Side-chain replacements in a minibinder against a bacterial cassette protein

The target, a putative integron gene cassette protein: MNLRNGWNIEFQKNIHMYCHRLITTKGDKHYEVPCEDTPAGFVGIWLYGLELDEMTLSDLQAGLVEWAESSGCTYRIYNTRGVYLTNEPHVQADV

The starting binder, 88 residues long: QRRKYERMSEEELEELRKLLKMNGFSEEEIEKLIEALKEAEEIIEEEEIDPESFEYEKDGARIIISQTDDDEIVTTFEIGGRYLIMIQ

In silico complex, binder last:
Amino acid sequence: MNLRNGWNIEFQKNIHMYCHRLITTKGDKHYEVPCEDTPAGFVGIWLYGLELDEMTLSDLQAGLVEWAESSGCTYRIYNTRGVYLTNEPHVQADV
Amino acid sequence: QRRKYERMSEEELEELRKLLKMNGFSEEEIEKLIEALKEAEEIIEEEEIDPESFEYEKDGARIIISQTDDDEIVTTFEIGGRYLIMIQ
Repeated sequence: MNLRNGWNIEFQKNIHMYCHRLITTKGDKHYEVPCEDTPAGFVGIWLYGLELDEMTLSDLQAGLVEWAESSGCTYRIYNTRGVYLTNEPHVQADV
Repeated sequence: QRRKYERMSEEELEELRKLLKMNGFSEEEIEKLIEALKEAEEIIEEEEIDPESFEYEKDGARIIISQTDDDEIVTTFEIGGRYLIMIQ
């Protein structure tokens, strides 16, 4: 899926487990972002393990929000431990 | 025994501003959220409110402060239909 900020984001399903990946590319940048479709009904997306600089992190996060919203998902995007961005706060709060 | 809510220091507020900006909130949205948070903190301190669940809203910015059964303080920052959840 091509996003407005120039990112391409493709969902790579792990048929054996819930631990999927989002393949994200923009120019020379390529990141495999851990992703999980949870039993609680949200898609968890973990950015903090990728050690991205702030500009790249913010830019990719905006693309991930667009991707998740286009997919009609409730999402949690974890940019920092203990902090996440979501479109639905009433799904179980956790770290 | 319940954990008391503690006001954010100026250093913590500066880190919060950076966190909000990193998560795609505009400077206007950040300013509204920080102002709403400061006012919520004054009310909690002045009225000695139980932090199990407290909600405050100003200028479209909403702050929800709650505590989990595990004594974690959860602060929710909402503006424009987006939510930043911070667990301490």

The binder's fourth strand pairs with the target backbone at G82, Y84 and T86, while its L84 rests against target V83 and L85. From the binder's first helix, L19 meets target V83, M22 meets L57, and N23 hydrogen-bonds to N79; the nearby F25 covers target L85. All structures and outcomes here are computed predictions, not laboratory measurements. Each mutant is made from, and compared with, the baseline, the best design so far.

1. K21E/Y83P is predicted to be strongly unfavorable for binding. The complex becomes uncertain. Binder Y83 made a backbone hydrogen bond with target T86 and lay against N87 and P89, whereas K21 only grazed target S58. Proline lacks an amide hydrogen and fits strands poorly, making it the likelier culprit.

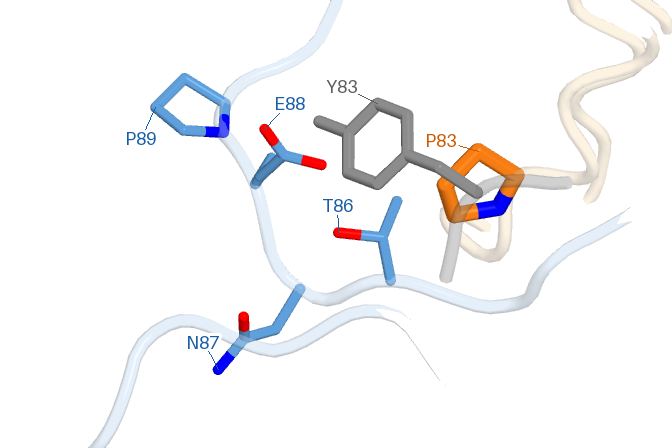
Y83P near target T86, N87, E88 and P89, with the old side chain gray, the new one orange and target residues blue. Throughout, dashed lines are the polar contacts of just the one model drawn; the description keeps to bonds found in a majority of the models.

2. The E72N/I87V mutant shows reduced predicted binding. Binder position 72 stays clear of the target, and V87 keeps the backbone bond to target G82. The binder even gains contacts with target S58 and E88, so the contacts do not explain the loss.

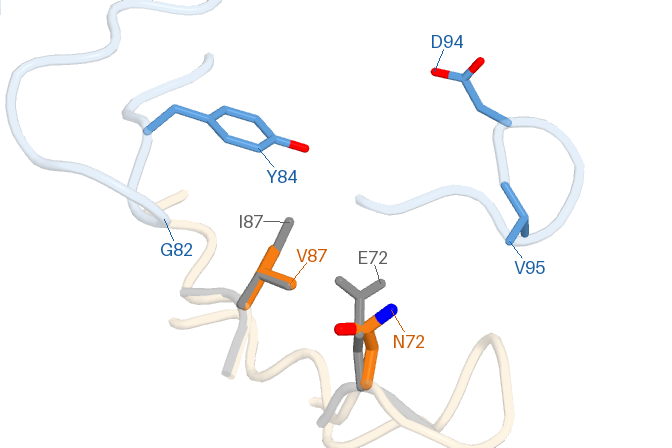
I87V and E72N, with target G82, Y84, D94 and V95.

3. With R82Y/I87R, predicted affinity worsens sharply. The binder can no longer be placed reliably. Its R82 had brushed target T86, and I87 paired with target G82. A long, charged arginine may suit that end of the strand poorly, though either replacement could be responsible.

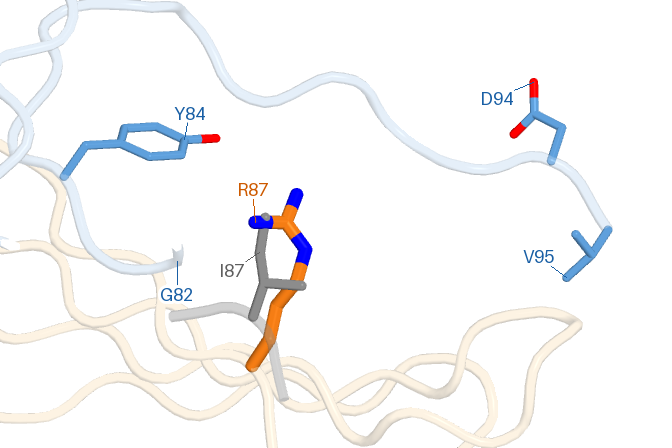
I87R near target G82, Y84, D94 and V95.

4. The binder bearing M22E/Y83E/M86F/I87G is expected to hold the target far less well than the baseline. No clear arrangement emerges. All four positions touched the target, at L57, T86, V83 and G82 respectively. Charge beside target L57 and a flexible glycine in the pairing strand are both plausible costs.

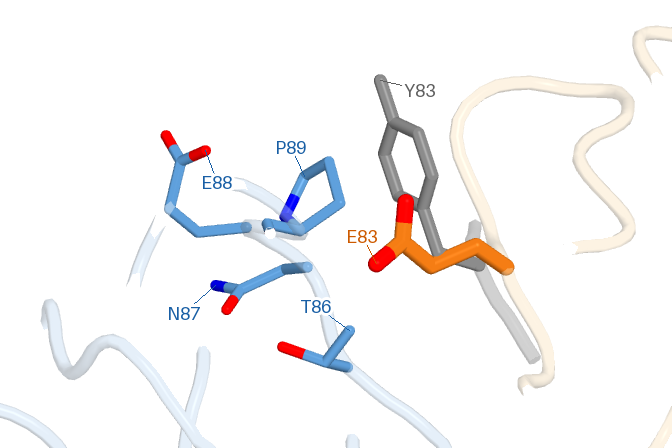
Y83E laid onto the baseline's pose, near target T86, N87, E88 and P89.

5. L19V/M22I/E78D/Y83S helps predicted binding and becomes the baseline. The binder shifts: I22 keeps the nonpolar contact with target L57, reaches E54 and makes a backbone hydrogen bond to S58. Binder S83 retains the pairing with target T86 but gives up the tyrosine's packing, V19 only skims target T80 and V83, and D78 makes no lasting contact. Better seating of the helix may account for the gain, but no replacement is isolated.

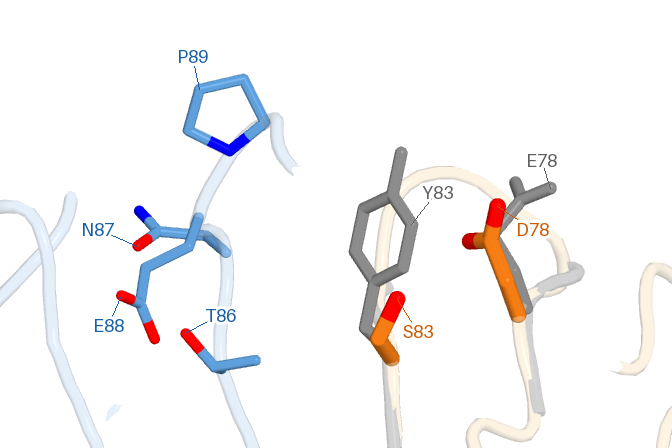
Y83S and E78D, with target T86, N87, E88 and P89.

6. N23F/R62E/T76I/I87V is highly unfavorable for modelled binding. The docking becomes unreliable. Binder N23 hydrogen-bonded to target N79 and lay against L85; phenylalanine is bulkier and cannot make that side-chain bond. Binder R62 and T76 had little or no contact, but I87V, at the pairing with target G82, also clouds the attribution.

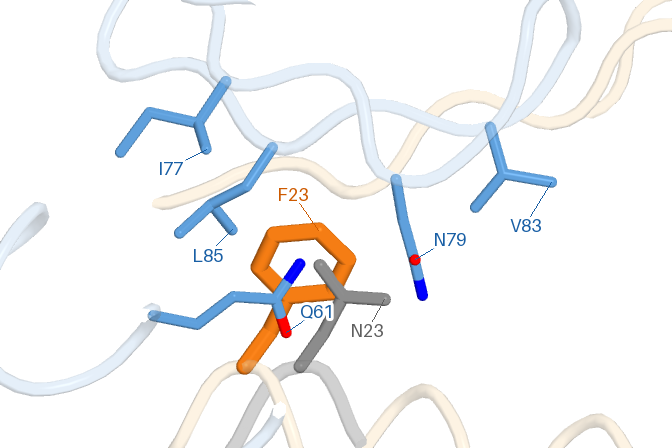
N23F among target Q61, I77, N79, V83 and L85.

7. The N23Y/V74N mutant shows greatly reduced predicted binding. Its position on the target is unresolved. Binder V74 had no lasting target contact, so suspicion falls on position 23, where a ring probably cannot replace the small amide beside target N79. Asparagine at 74 might also weaken the binder's own sheet.

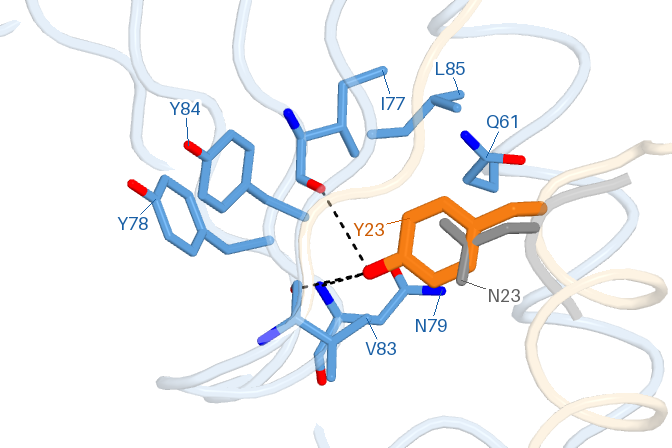
N23Y among target Q61, I77, N79, V83 and L85.

8. With Q1P/R62M/T75R/D78K, predicted affinity improves greatly, and all four are carried forward. Binder K78 now hydrogen-bonds to the backbone of target P89, as a long amine-tipped side chain readily can. The other three new residues make no lasting contact, and some packing against target L85 and T86 is lost. The lysine is the visible candidate, though it may not explain so large a gain alone.

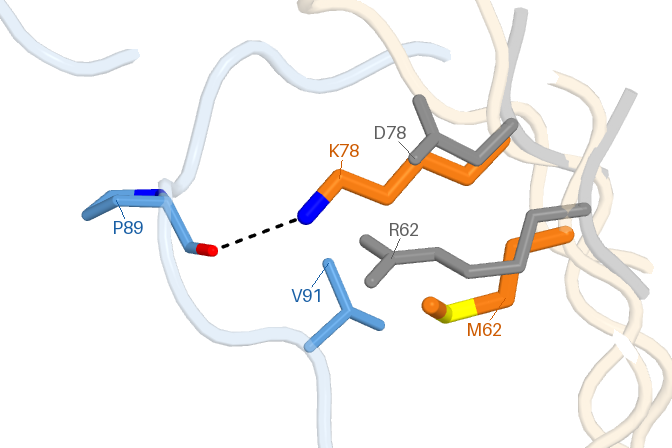
D78K and R62M, with target P89 and V91.

9. The binder bearing I22E/K78L/M86F/I87S is predicted to grip much more weakly than the baseline. The model finds no dependable placement. Glutamate at binder 22 would face the target's nonpolar L57 and acidic E54, and leucine cannot keep the lysine's bond to target P89. The strand residues meeting target V83 and G82 change too, so the blame cannot be apportioned.

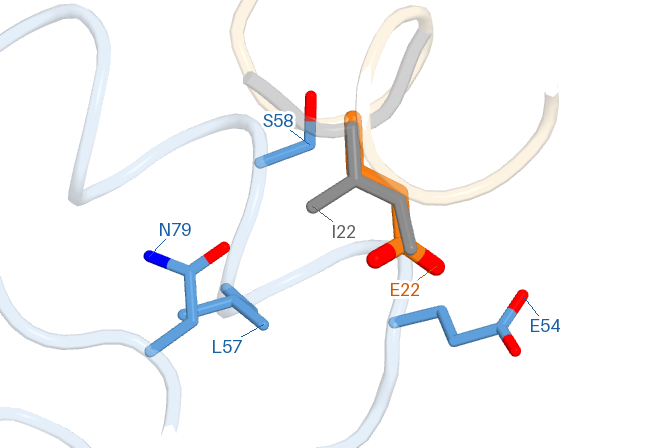
I22E laid onto the baseline's pose, near target E54, L57, S58 and N79.

10. D69E/L84I severely hinders predicted binding. Binder I84 lies against target L85 instead of V83, while position 69 loses only a glancing contact with target V95. Isoleucine is as hydrophobic as leucine but branches closer to the backbone, which suggests that shape matters at 84.

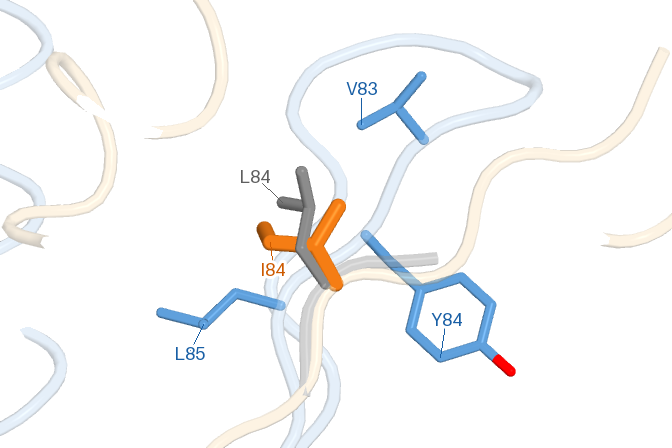
L84I against target V83, Y84 and L85.

11. N23R/K78Y/L84F/I87T is predicted to be very unfavorable. The complex is poorly defined. In the baseline, binder N23 hydrogen-bonds to target Q61 and N79, K78 reaches P89, L84 rests on V83, and I87 pairs with G82. The larger residues at 23 and 84 may crowd the interface, although all four changes could contribute.

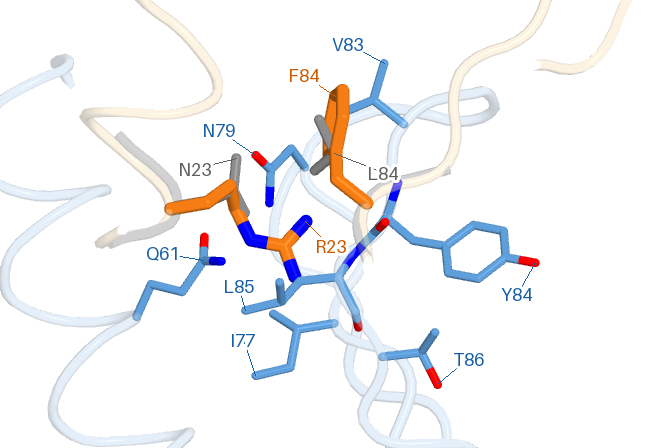
N23R and L84F laid onto the baseline's pose, with target Q61, N79, V83 and L85.

12. The E48G/S83A mutant shows weaker predicted binding. Binder A83 keeps the backbone bond to target T86, and loop position 48 stays off the interface. Contact with target L85 passes from binder N23 to L84. These small changes offer no clear explanation.

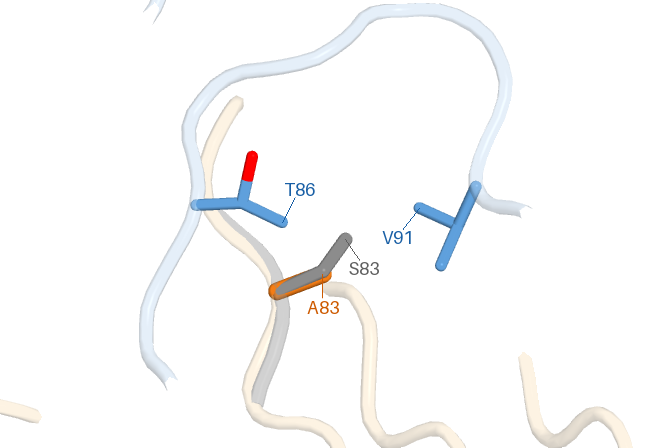
S83A near target T86 and V91.

13. With K21F/E52D/Q67H/R82S, expected affinity falls steeply. The binding mode becomes doubtful. Binder E52 and Q67 made no lasting contact, K21 grazed target S58, and R82 lay loosely against target E69, Y75, L85 and T86. Losing a positive charge near E69 may matter, but such light contacts say little.

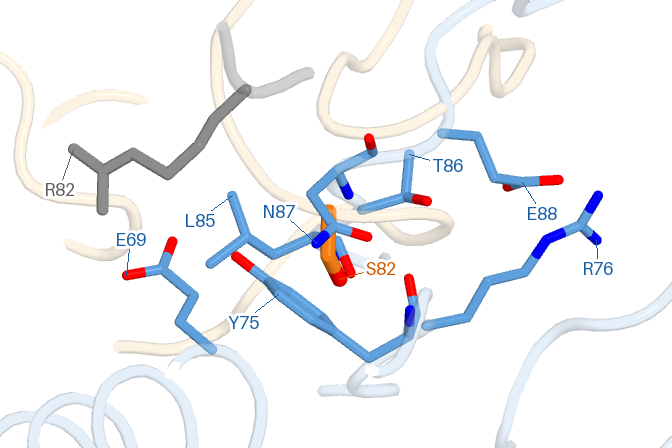
R82S laid onto the baseline's pose, near target E69, Y75, L85 and T86.

14. The binder bearing V19W/F25Q is predicted to hold the target better and becomes the baseline. Where valine just reached target V83, the broad tryptophan ring spreads over L57, N79, T80 and V83. Binder Q25 gives up target L85, which binder I79 now contacts. Binder N23 and R82 settle against target Q61 and V65, while the salt bridge from binder K18 to target E54 is lost. The tryptophan's wider coverage probably drives the gain, though it is not tested alone.

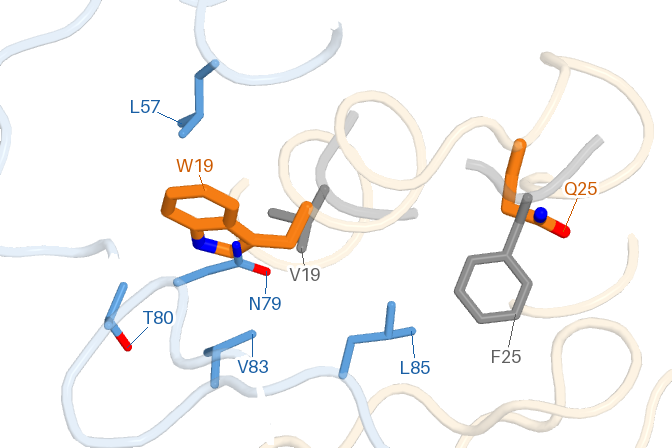
V19W and F25Q, with target L57, N79, T80, V83 and L85.

15. K78A/L84F/M86E/I87L badly hinders modelled binding. No convincing complex forms. By now binder K78 only brushes target H90, so the strand is the likelier source of trouble. Phenylalanine may be too bulky where L84 fitted against target V83 and L85, E86 brings charge near V83, and L87 alters the residue paired with G82.

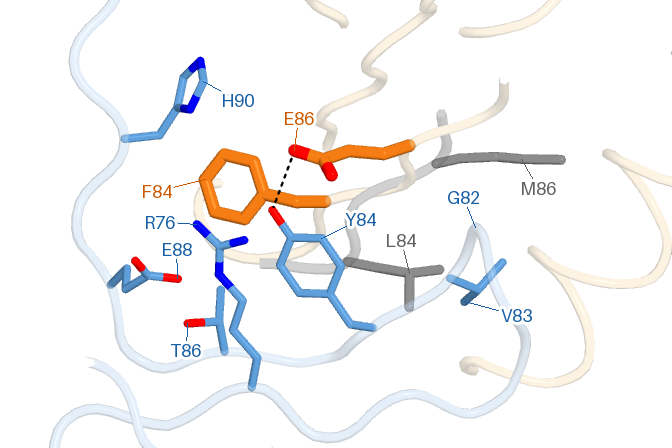
L84F and M86E, with target G82, V83, Y84 and T86.

16. P1R/K38E/S83E/L84I is strongly unfavorable for predicted binding. Binder positions 1 and 38 remain off the target, and E83 still pairs with target T86. Binder I84, however, only skims target V83 and L85, and packing against target Q61, V65 and L85 is lost elsewhere. As in mutant 10, isoleucine seems a poor fit.

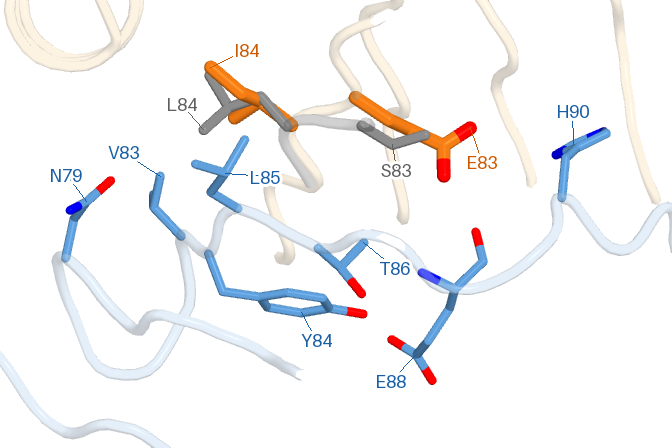
S83E and L84I, with target V83, Y84, L85 and T86.

17. The K18Y/G81A/R82W/I85M mutant shows much weaker predicted binding. Its placement is uncertain. Binder R82 had formed a salt bridge with target E69, hydrogen-bonded to Y75 and lain along V65 and L85, a combination tryptophan cannot supply. Binder I85, paired with target Y84, may also be missed; K18 and G81 made only light contacts.

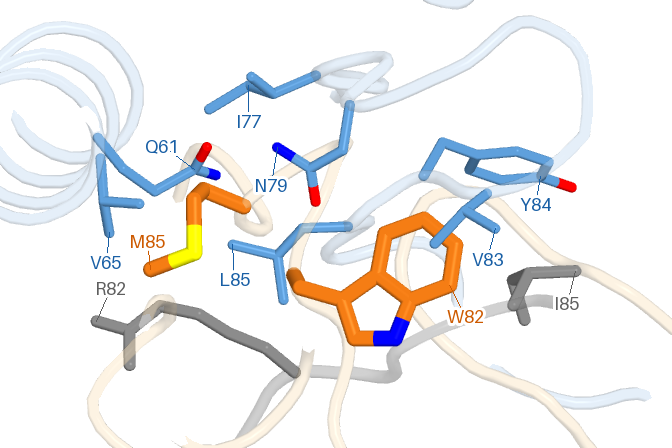
R82W and I85M laid onto the baseline's pose, with target Q61, V65, Y84 and L85.

The best design is mutant 14, which also carries the replacements from mutants 5 and 8. It has a confidently modelled interface and is predicted to bind far better than the start.

Its sequence: PRRKYERMSEEELEELRKWLKINGQSEEEIEKLIEALKEAEEIIEEEEIDPESFEYEKDGAMIIISQTDDDEIVRTFKIGGRSLIMIQ

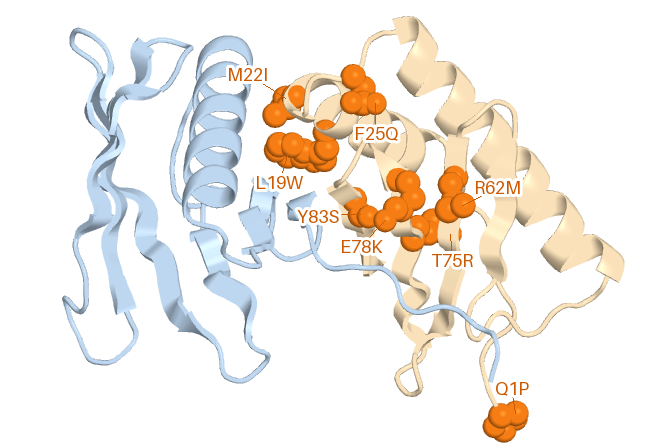
The final complex, with the target pale blue, the binder pale orange and side chains that differ from the start as orange spheres.

The predictions favor a binder strand whose positions 83, 85 and 87 pair with target T86, Y84 and G82. Serine serves at 83 and isoleucine at 85 and 87, with leucine at 84 fitting against target V83 and L85. The binder's helix does best with a large aromatic at 19 over target L57 and V83, a hydrophobic residue at 22 against L57, and a small amide at 23 bonding to Q61 and N79. Binder R82 supplies a positive charge for target E69, while I79 and I64 cover target L85 and H90. Lysine at 78 comes with a large predicted gain, although its bond to target P89 does not persist.

The predictions argue against glutamate at binder 22, bulky residues at 23, proline or glutamate at 83, isoleucine or phenylalanine at 84, and replacing R82 or I87. Because every mutant combines replacements, these preferences remain inferences.